Scientist: The target is a BrnT family toxin from Methylobacteriaceae: MPITFDAAKSEWNRQERGMPFTMAERFDFDTALVREDVRETYAEPRFQALGKIGREVVFLVFSPTEDGFRVISLRKATKQERSVWLARHP

The starting nanobody, numbered sequentially along its chain, is: ELQLVESGGGLVQAGGSLTVSCAASGFTFSSYAMHWSRQAPGKERELVATILRFGLTIYADTVKGRFTISRDNAKNTLYLQMNSLKPEDTAMYYCARYSRGGPPGWYWGQGTQVTVSG

In silico complex, binder last:
Amino acid sequence: MPITFDAAKSEWNRQERGMPFTMAERFDFDTALVREDVRETYAEPRFQALGKIGREVVFLVFSPTEDGFRVISLRKATKQERSVWLARHP
Amino acid sequence: ELQLVESGGGLVQAGGSLTVSCAASGFTFSSYAMHWSRQAPGKERELVATILRFGLTIYADTVKGRFTISRDNAKNTLYLQMNSLKPEDTAMYYCARYSRGGPPGWYWGQGTQVTVSG
């Protein structure tokens, strides 16, 4: 599945969080909890996804594109977010 | 010319089911994420369901488990199957596409009214 992103943001995220945005190619949407991002009024559609890359539960913000999706933000899930994901996956 | 034409709305009793459809033309339908949104009187439009090009589906929490979005790329048609309908689902339902090129923004159809009595 094609992904796109801002290269400078991805490099910042690699340096600060150890998570280059290319990791999102391995994000497991099948088991993710996904909802519209309504924290602000955005011009583009934005979604929050709580799900797995490998064994790690992560928080992904993305927007659908013509070819796939654009990665806006990627970080590890907080302890509370991880608990929410685990509660939905007994 | 891009066209999105919704149909299939109507009056349904609470607990009932209804499927709305959207006929798309004027663009390569299979290459876009497609959306259903709704707007009740006096409220802002709300994104209800999204289907990505590769088939991933996304739902608002208020409809998750009751609504199913699907697409038929051969017929350029988008569907929303709505089950266990509630009075709060009453709204005008719009088929939508977001464009990043040309004038960027949302493109909507004229909508189809769904009214849940009950």
């Amino acid at each position: 599945m094609p992904i796109t992103f801002d290269a400078a943001k991805s490099e910042w995220n690699r340096q600060e969080r150890g998570m280059p945005f290319t990791m999102a190619e391995r994000f497991d949407f099948d088991t993710a909890l996904v909802r519209e991002d309504v924290r602000e009024t955005y011009a583009e559609p934005r979604f929050q996804a709580l799900g797995k890359i490998g064994r790690e539960v992560v928080f992904l913000v993305f927007s659908p594109t013509e070819d796939g999706f654009r990665v806006i933000s990627l970080r590890k899930a907080t302890k509370q977010e991880r608990s929410v994901w685990l509660a939905r996956h007994p | 010319e891009l066209q999105l034409v919704e149909s299939g709305g109507g009056l349904v009793q609470a607990g009932g089911s209804l499927t709305v459809s959207c006929a798309a033309s004027g663009f390569t339908f299979s290459s876009y994420a497609m959306h259903w949104s709704r707007q009740a009187p006096g409220k802002e439009r709300e994104l209800v369901a999204t289907i990505l090009r590769f088939g991933l589906t996304i739902y608002a929490d208020t409809v998750k488990g009751r609504f199913t979005i699907s697409r038929d790329n051969a017929k350029n048609t988008l569907y929303l199957q709505m089950n266990s309908l509630k009075p709060e689902d009453t709204a005008m339902y719009y088929c939508a596409r977001y464009s990043r090129g040309g004038p960027p923004g949302w493109y909507w159809g004229q909508g189809t009214q769904v009214t849940v009595s009950g």

Colleague: Every structure and every effect on binding here is computed, not measured.

Scientist: The binder's A33 touches target P64, R53 hydrogen-bonds to the backbone of target D67, and L56 rests on target F29. If A33S, R53A and L56F were the only differences, would binding remain the same?

Colleague: No, predicted binding increases greatly, and this mutant becomes the parent. S33 keeps its contact, A53 lets go, and F56 spans target F29 and V34. The ring probably covers that hydrophobic patch better, though its contribution isn't isolated.

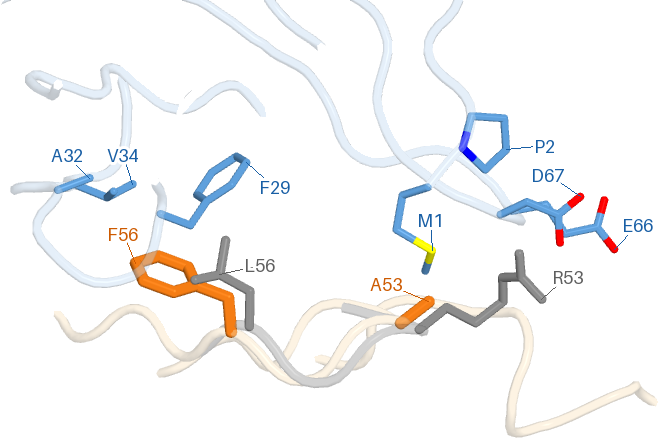
L56F and R53A near target F29, V34 and D67, with old side chains gray, new ones orange and target residues blue. Here and below, any dashes link polar atoms that lie close in one sampled model; the text goes by what most predictions agree on, which may be fewer bonds.

Scientist: Binder Y32 hydrogen-bonds to target E66, while S33 and T50 touch target P64 and F47. Do Y32K, S33H and T50W make the association less stable?

Colleague: Yes, far less stable in the prediction, so the parent stays. No reliable bound arrangement emerges; histidine and tryptophan may be too bulky here.

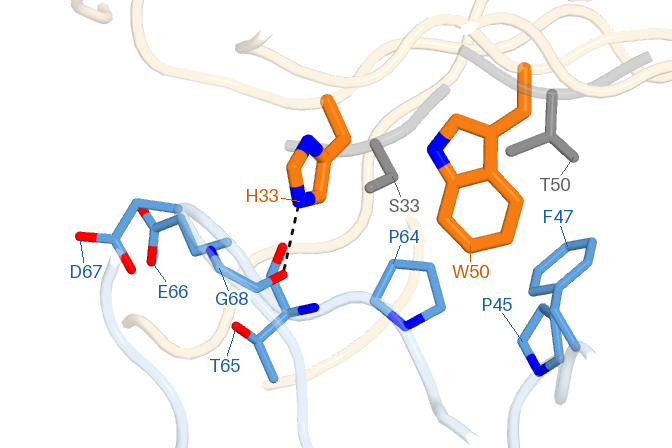
S33H and T50W near target F47 and P64.

Scientist: Would S33F, F54S and F56L help or hurt? S33 touches target P64, F54 lies against target M1, F29, G68 and F69, and F56 covers target F29 and V34.

Colleague: They are predicted to hurt badly. The binder shifts, placing F33 on target P45 and P64, S54 on target D67 and L56 on target M1. Binder Y32 and H35 lose contacts, perhaps displaced by the new ring.

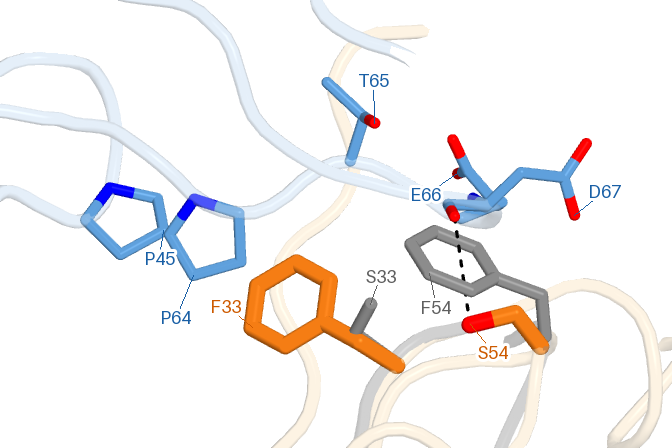
F54S and S33F near target P45, P64 and D67, with the old binder laid onto the new pose.

Scientist: True or false: Y32K, F54S and S99E would cost some binding. Y32 bonds to target E66, F54 covers the patch around target F29, and S99 has no lasting contact.

Colleague: False; predicted binding improves, making this the parent. K32 rests against target E66, S54 only grazes the target, and E99 stays free. The binder shifts so that its S33 hydrogen-bonds to the backbone of target T65 and E66, which may explain the gain.

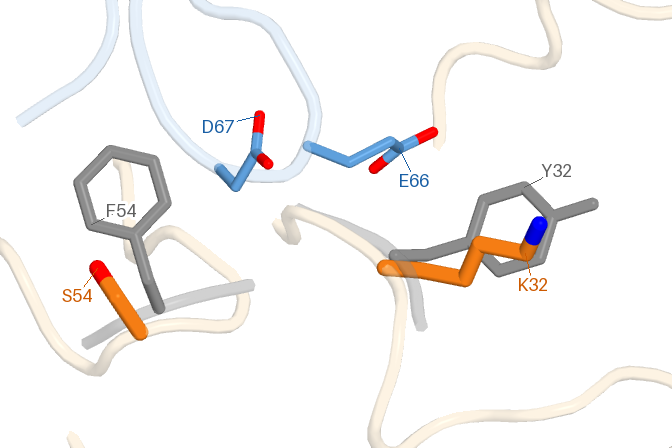
F54S and Y32K near target E66 and D67, with the old binder laid onto the new pose.

Scientist: Y59, in CDR2, just brushes target V34. With Y59V as the only difference, would binding remain the same?

Colleague: No, it is predicted to increase, and the change is carried forward. Valine is equally peripheral, but binder T50 regains contact with target F47, suggesting an indirect effect.

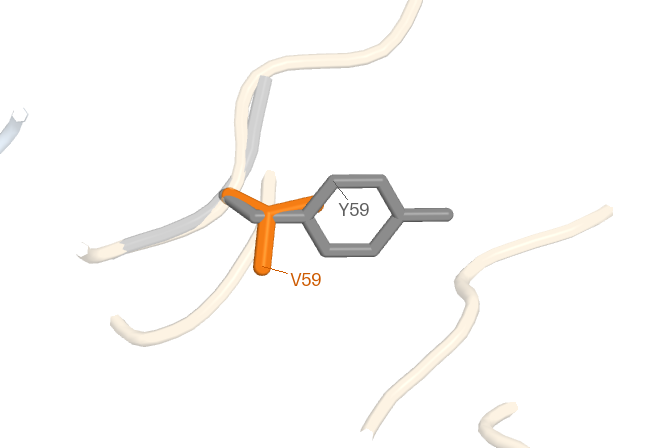
Y59V, with no target residue close enough to draw.

Scientist: Do S31K, S33L and F56H destabilize the association? S31 skims target E66, S33 bonds to the target backbone, and F56 now covers target M1 and F29.

Colleague: Yes, modelled stability falls. K31 remains marginal, L33 touches target P64 and E66 but lacks serine's hydrogen-bonding hydroxyl, and H56 reaches only target M1. Either the lost bonds or the reduced packing could be responsible.

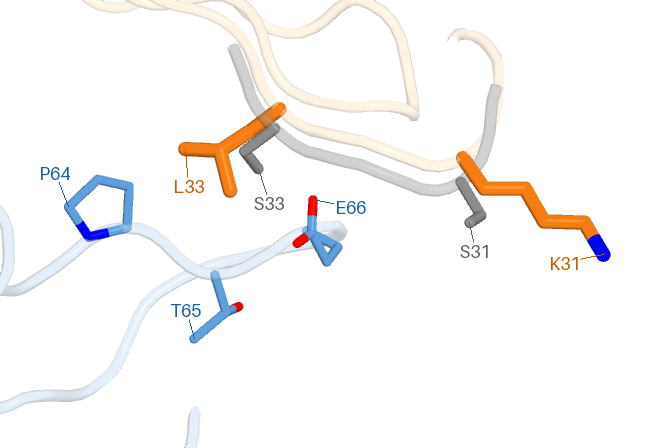
S33L and S31K near target P64, T65 and E66.

Scientist: Binder A53 pairs backbone to backbone with target E66. In CDR3, R97 forms a salt bridge with that glutamate, and R100 bonds to target P64's backbone. Would A53V, R97K and R100K help or hurt?

Colleague: Hurt, and severely, by the prediction. V53 keeps the backbone bond, but both lysines lose the arginines' interactions, and K100 sits near the target's positive R70. Charge alone apparently can't replace arginine's reach and hydrogen-bonding geometry.

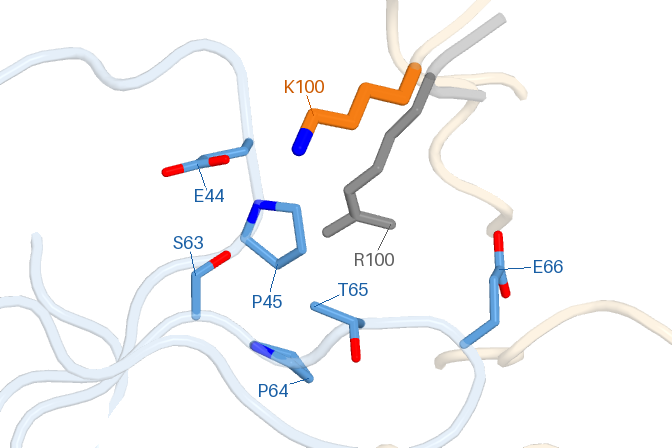
R100K near target E44, S63 and P64.

Scientist: True or false: F56I, R97N and R100W would cost binding, given that the old residues engage target M1 and F29, E66, and P64, respectively.

Colleague: True, much predicted binding is lost. I56 leaves target F29, N97 disengages, and W100 trades a hydrogen bond for contact with target E44 and T65. A new salt bridge from binder K32 to target E66 seems insufficient compensation.

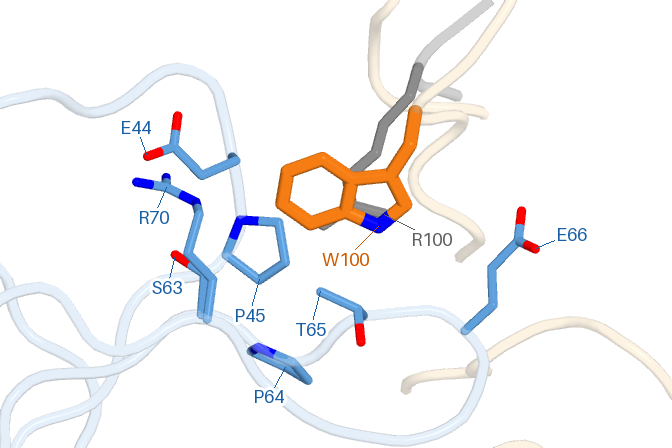
R100W near target E44, P64 and T65.

Scientist: S33 bonds to the target backbone, Y98 lies along target A43, E44 and P45, and G102 has no regular partner. With only S33T, Y98W and G102D, would binding stay the same?

Colleague: No, it is expected to decrease. T33 and W98 keep the old contacts, and D102 adds none. However, binder L47, T50 and W106 each lose an interaction, so the larger side chains may unsettle their surroundings.

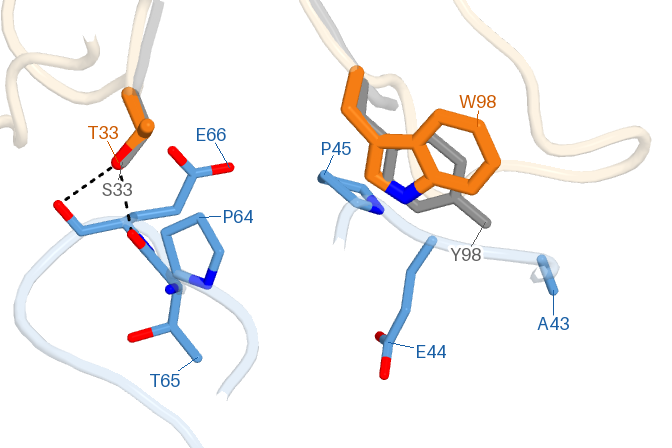
Y98W and S33T near target A43, E44, P45 and E66.

Scientist: K32, S33 and A53 all contact target E66. Does reverting them, with K32Y, S33A and A53R, make the association less stable?

Colleague: No, computed stability is about the same, and the parent stays. The serine's side-chain bonds and binder R97's salt bridge disappear, and Y32 hardly reaches the target. R53 gains a salt bridge with target D67, possibly balancing those losses.

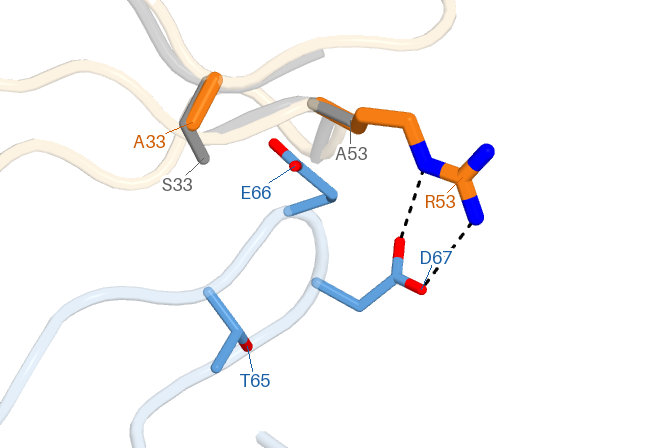
S33A and A53R near target T65, E66 and D67.

Scientist: Would S31F, H35F and S54G help or hurt? H35 rests on target P45, and both serines only skim target E66.

Colleague: They hurt predicted binding greatly. F31 and G54 make little contact, while F35 meets target P45 and P64. The binder shifts, perhaps pushed by that ring, and its S33 and L47 lose hydrogen bonds, although its K32 gains salt bridges.

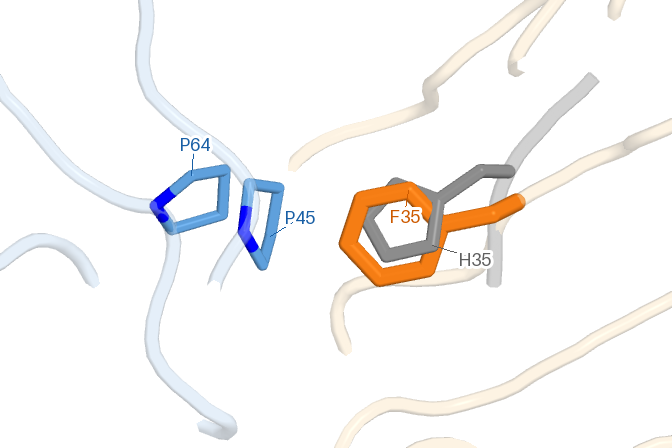
H35F near target P45 and P64.

Scientist: True or false: K32Y, S33T and F56L would cost binding. K32 and S33 hold the target's E66 loop, and F56 covers target M1 and F29.

Colleague: True, the modelled binding weakens. Y32 and T33 still engage the loop, with threonine adding a hydrogen bond. But L56 misses target F29, and binder T50, K64 and R97 lose interactions, which probably outweighs the gains.

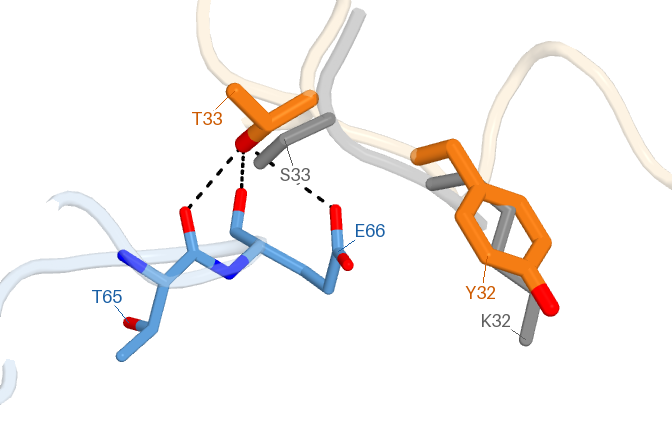
S33T and K32Y near target T65 and E66.

Scientist: T50 touches target F47 and P64, L52 touches target D67 and G68, and Y98 lines the target's P45 loop. If T50L, L52T and Y98K were the only differences, would binding hold steady?

Colleague: No, it drops sharply in the prediction. The binder has no dependable placement, so contacts can't explain the result.

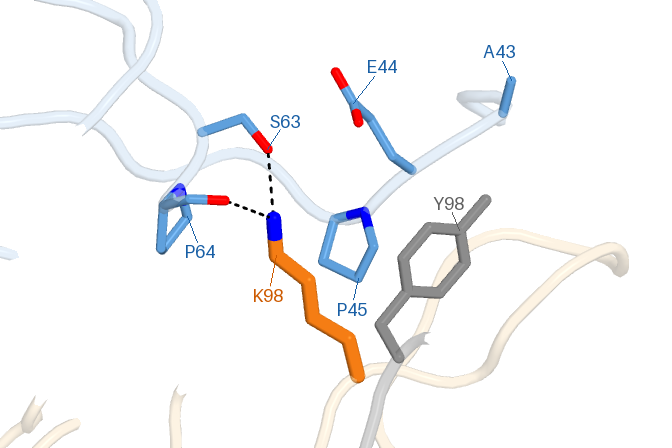
Y98K near target A43, E44 and P45.

Scientist: Do S33T, A53R and F56L make the association less stable? S33 and A53 bond to the target's E66 loop, and F56 sits on target M1 and F29.

Colleague: Yes, predicted stability declines. T33 keeps its bonds and R53 forms a salt bridge with target D67, but L56 again misses target F29, and binder T50 and R97 lose interactions. The earlier mutant sharing S33T and F56L behaves similarly, which casts suspicion on that pair.

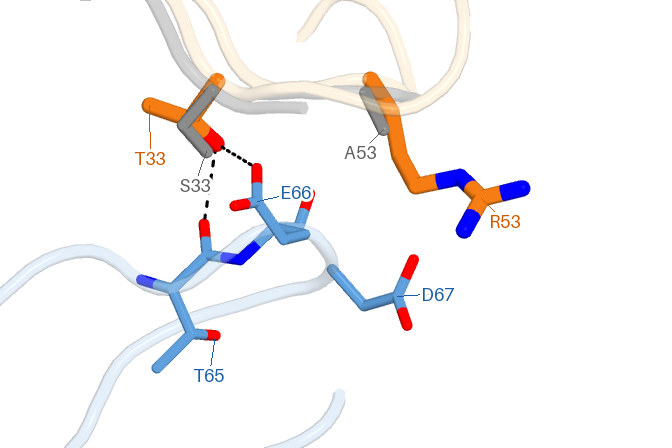
S33T and A53R near target T65, E66 and D67.

Scientist: S33 and R100 bond to the target backbone, and R97 pairs with target E66. Would S33Q, R97N and R100Q help or hurt?

Colleague: They are expected to hurt. Q100 preserves the backbone bond, but N97 loses the salt bridge, and Q33 redirects its side chain to target P64. The grip on the target's E66 loop probably loosens.

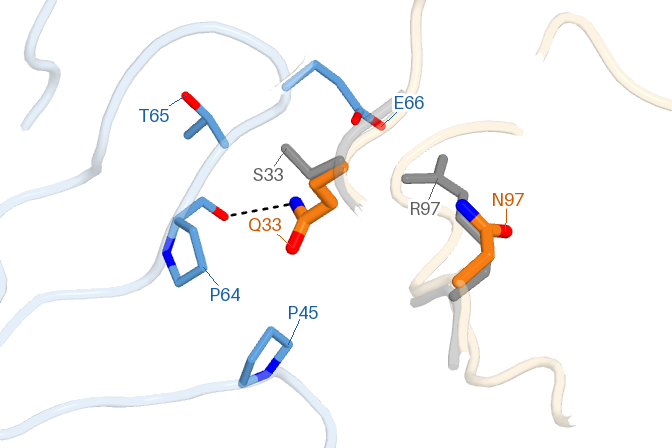
S33Q and R97N near target P64, T65 and E66.

Scientist: True or false: K32Y, S33N and F56G would cost binding. The first two replace partners of target E66, and the third removes the ring on target M1 and F29.

Colleague: True, the predicted loss is large. No convincing complex forms, so I can only suspect that glycine leaves the hydrophobic patch uncovered.

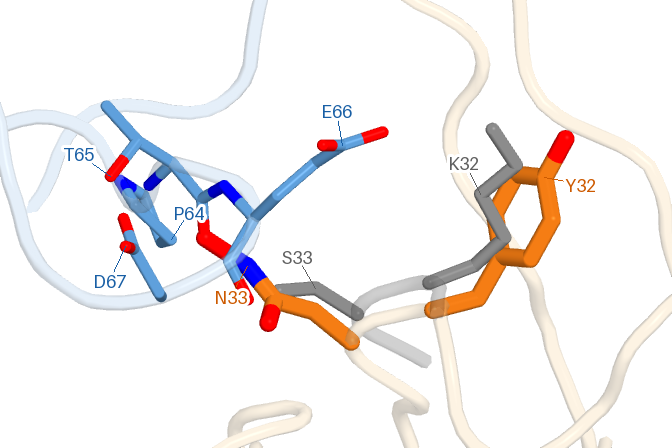
S33N and K32Y near target T65 and E66.

Scientist: F56 covers that patch, I58 touches target F62, and Y98 lines target A43 to P45. With just F56I, I58L and Y98G, would binding remain the same?

Colleague: No, computed binding falls steeply. Removing both rings plausibly strips away much of the packing, but the arrangement is too uncertain to tell.

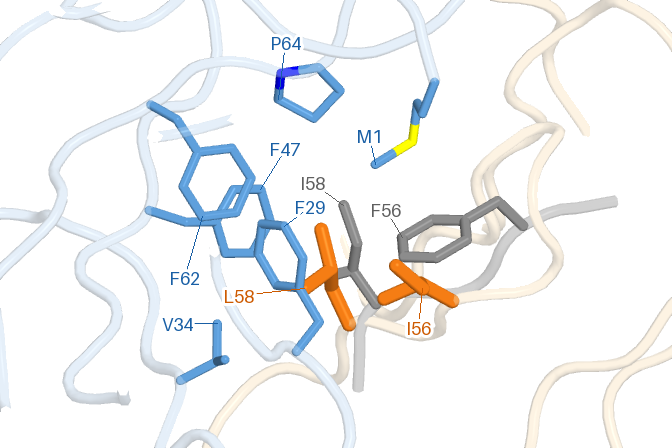
I58L and F56I near target M1, F29 and F62.

Scientist: Which design comes out best?

Colleague: The parent carrying Y32K, A33S, R53A, F54S, L56F, Y59V and S99E, predicted to bind far better than the start: ELQLVESGGGLVQAGGSLTVSCAASGFTFSSKSMHWSRQAPGKERELVATILASGFTIVADTVKGRFTISRDNAKNTLYLQMNSLKPEDTAMYYCARYERGGPPGWYWGQGTQVTVSG

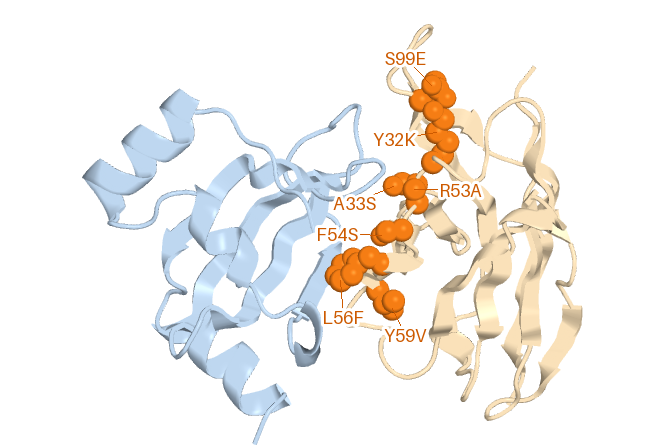
The final complex, with the target pale blue, the binder pale orange and side chains that differ from the start as orange spheres.

Scientist: What does this target want from a binder?

Colleague: The predictions favor a polar grip on the target loop from P64 to D67: a small serine at binder position 33, a backbone bond from 53, and arginines at 97 and 100. Alanine at 33 is tolerated alongside binder Y32 and R53.

They also favor packing on either side: binder F56 on target M1 and F29, binder I58 on target F62, binder L47 and T50 on target F47, and binder H35, Y98 and W106 around target P45. Framework D61 and K64 add hydrogen bonds along target F29 to V34.

They argue against bulky residues at binder positions 33, 35 and 50, against replacing F56 or Y98, and against exchanging both CDR3 arginines, even for lysine. Only valine at 59 is supported by a lone change; the other preferences are inferred from contacts and combined changes.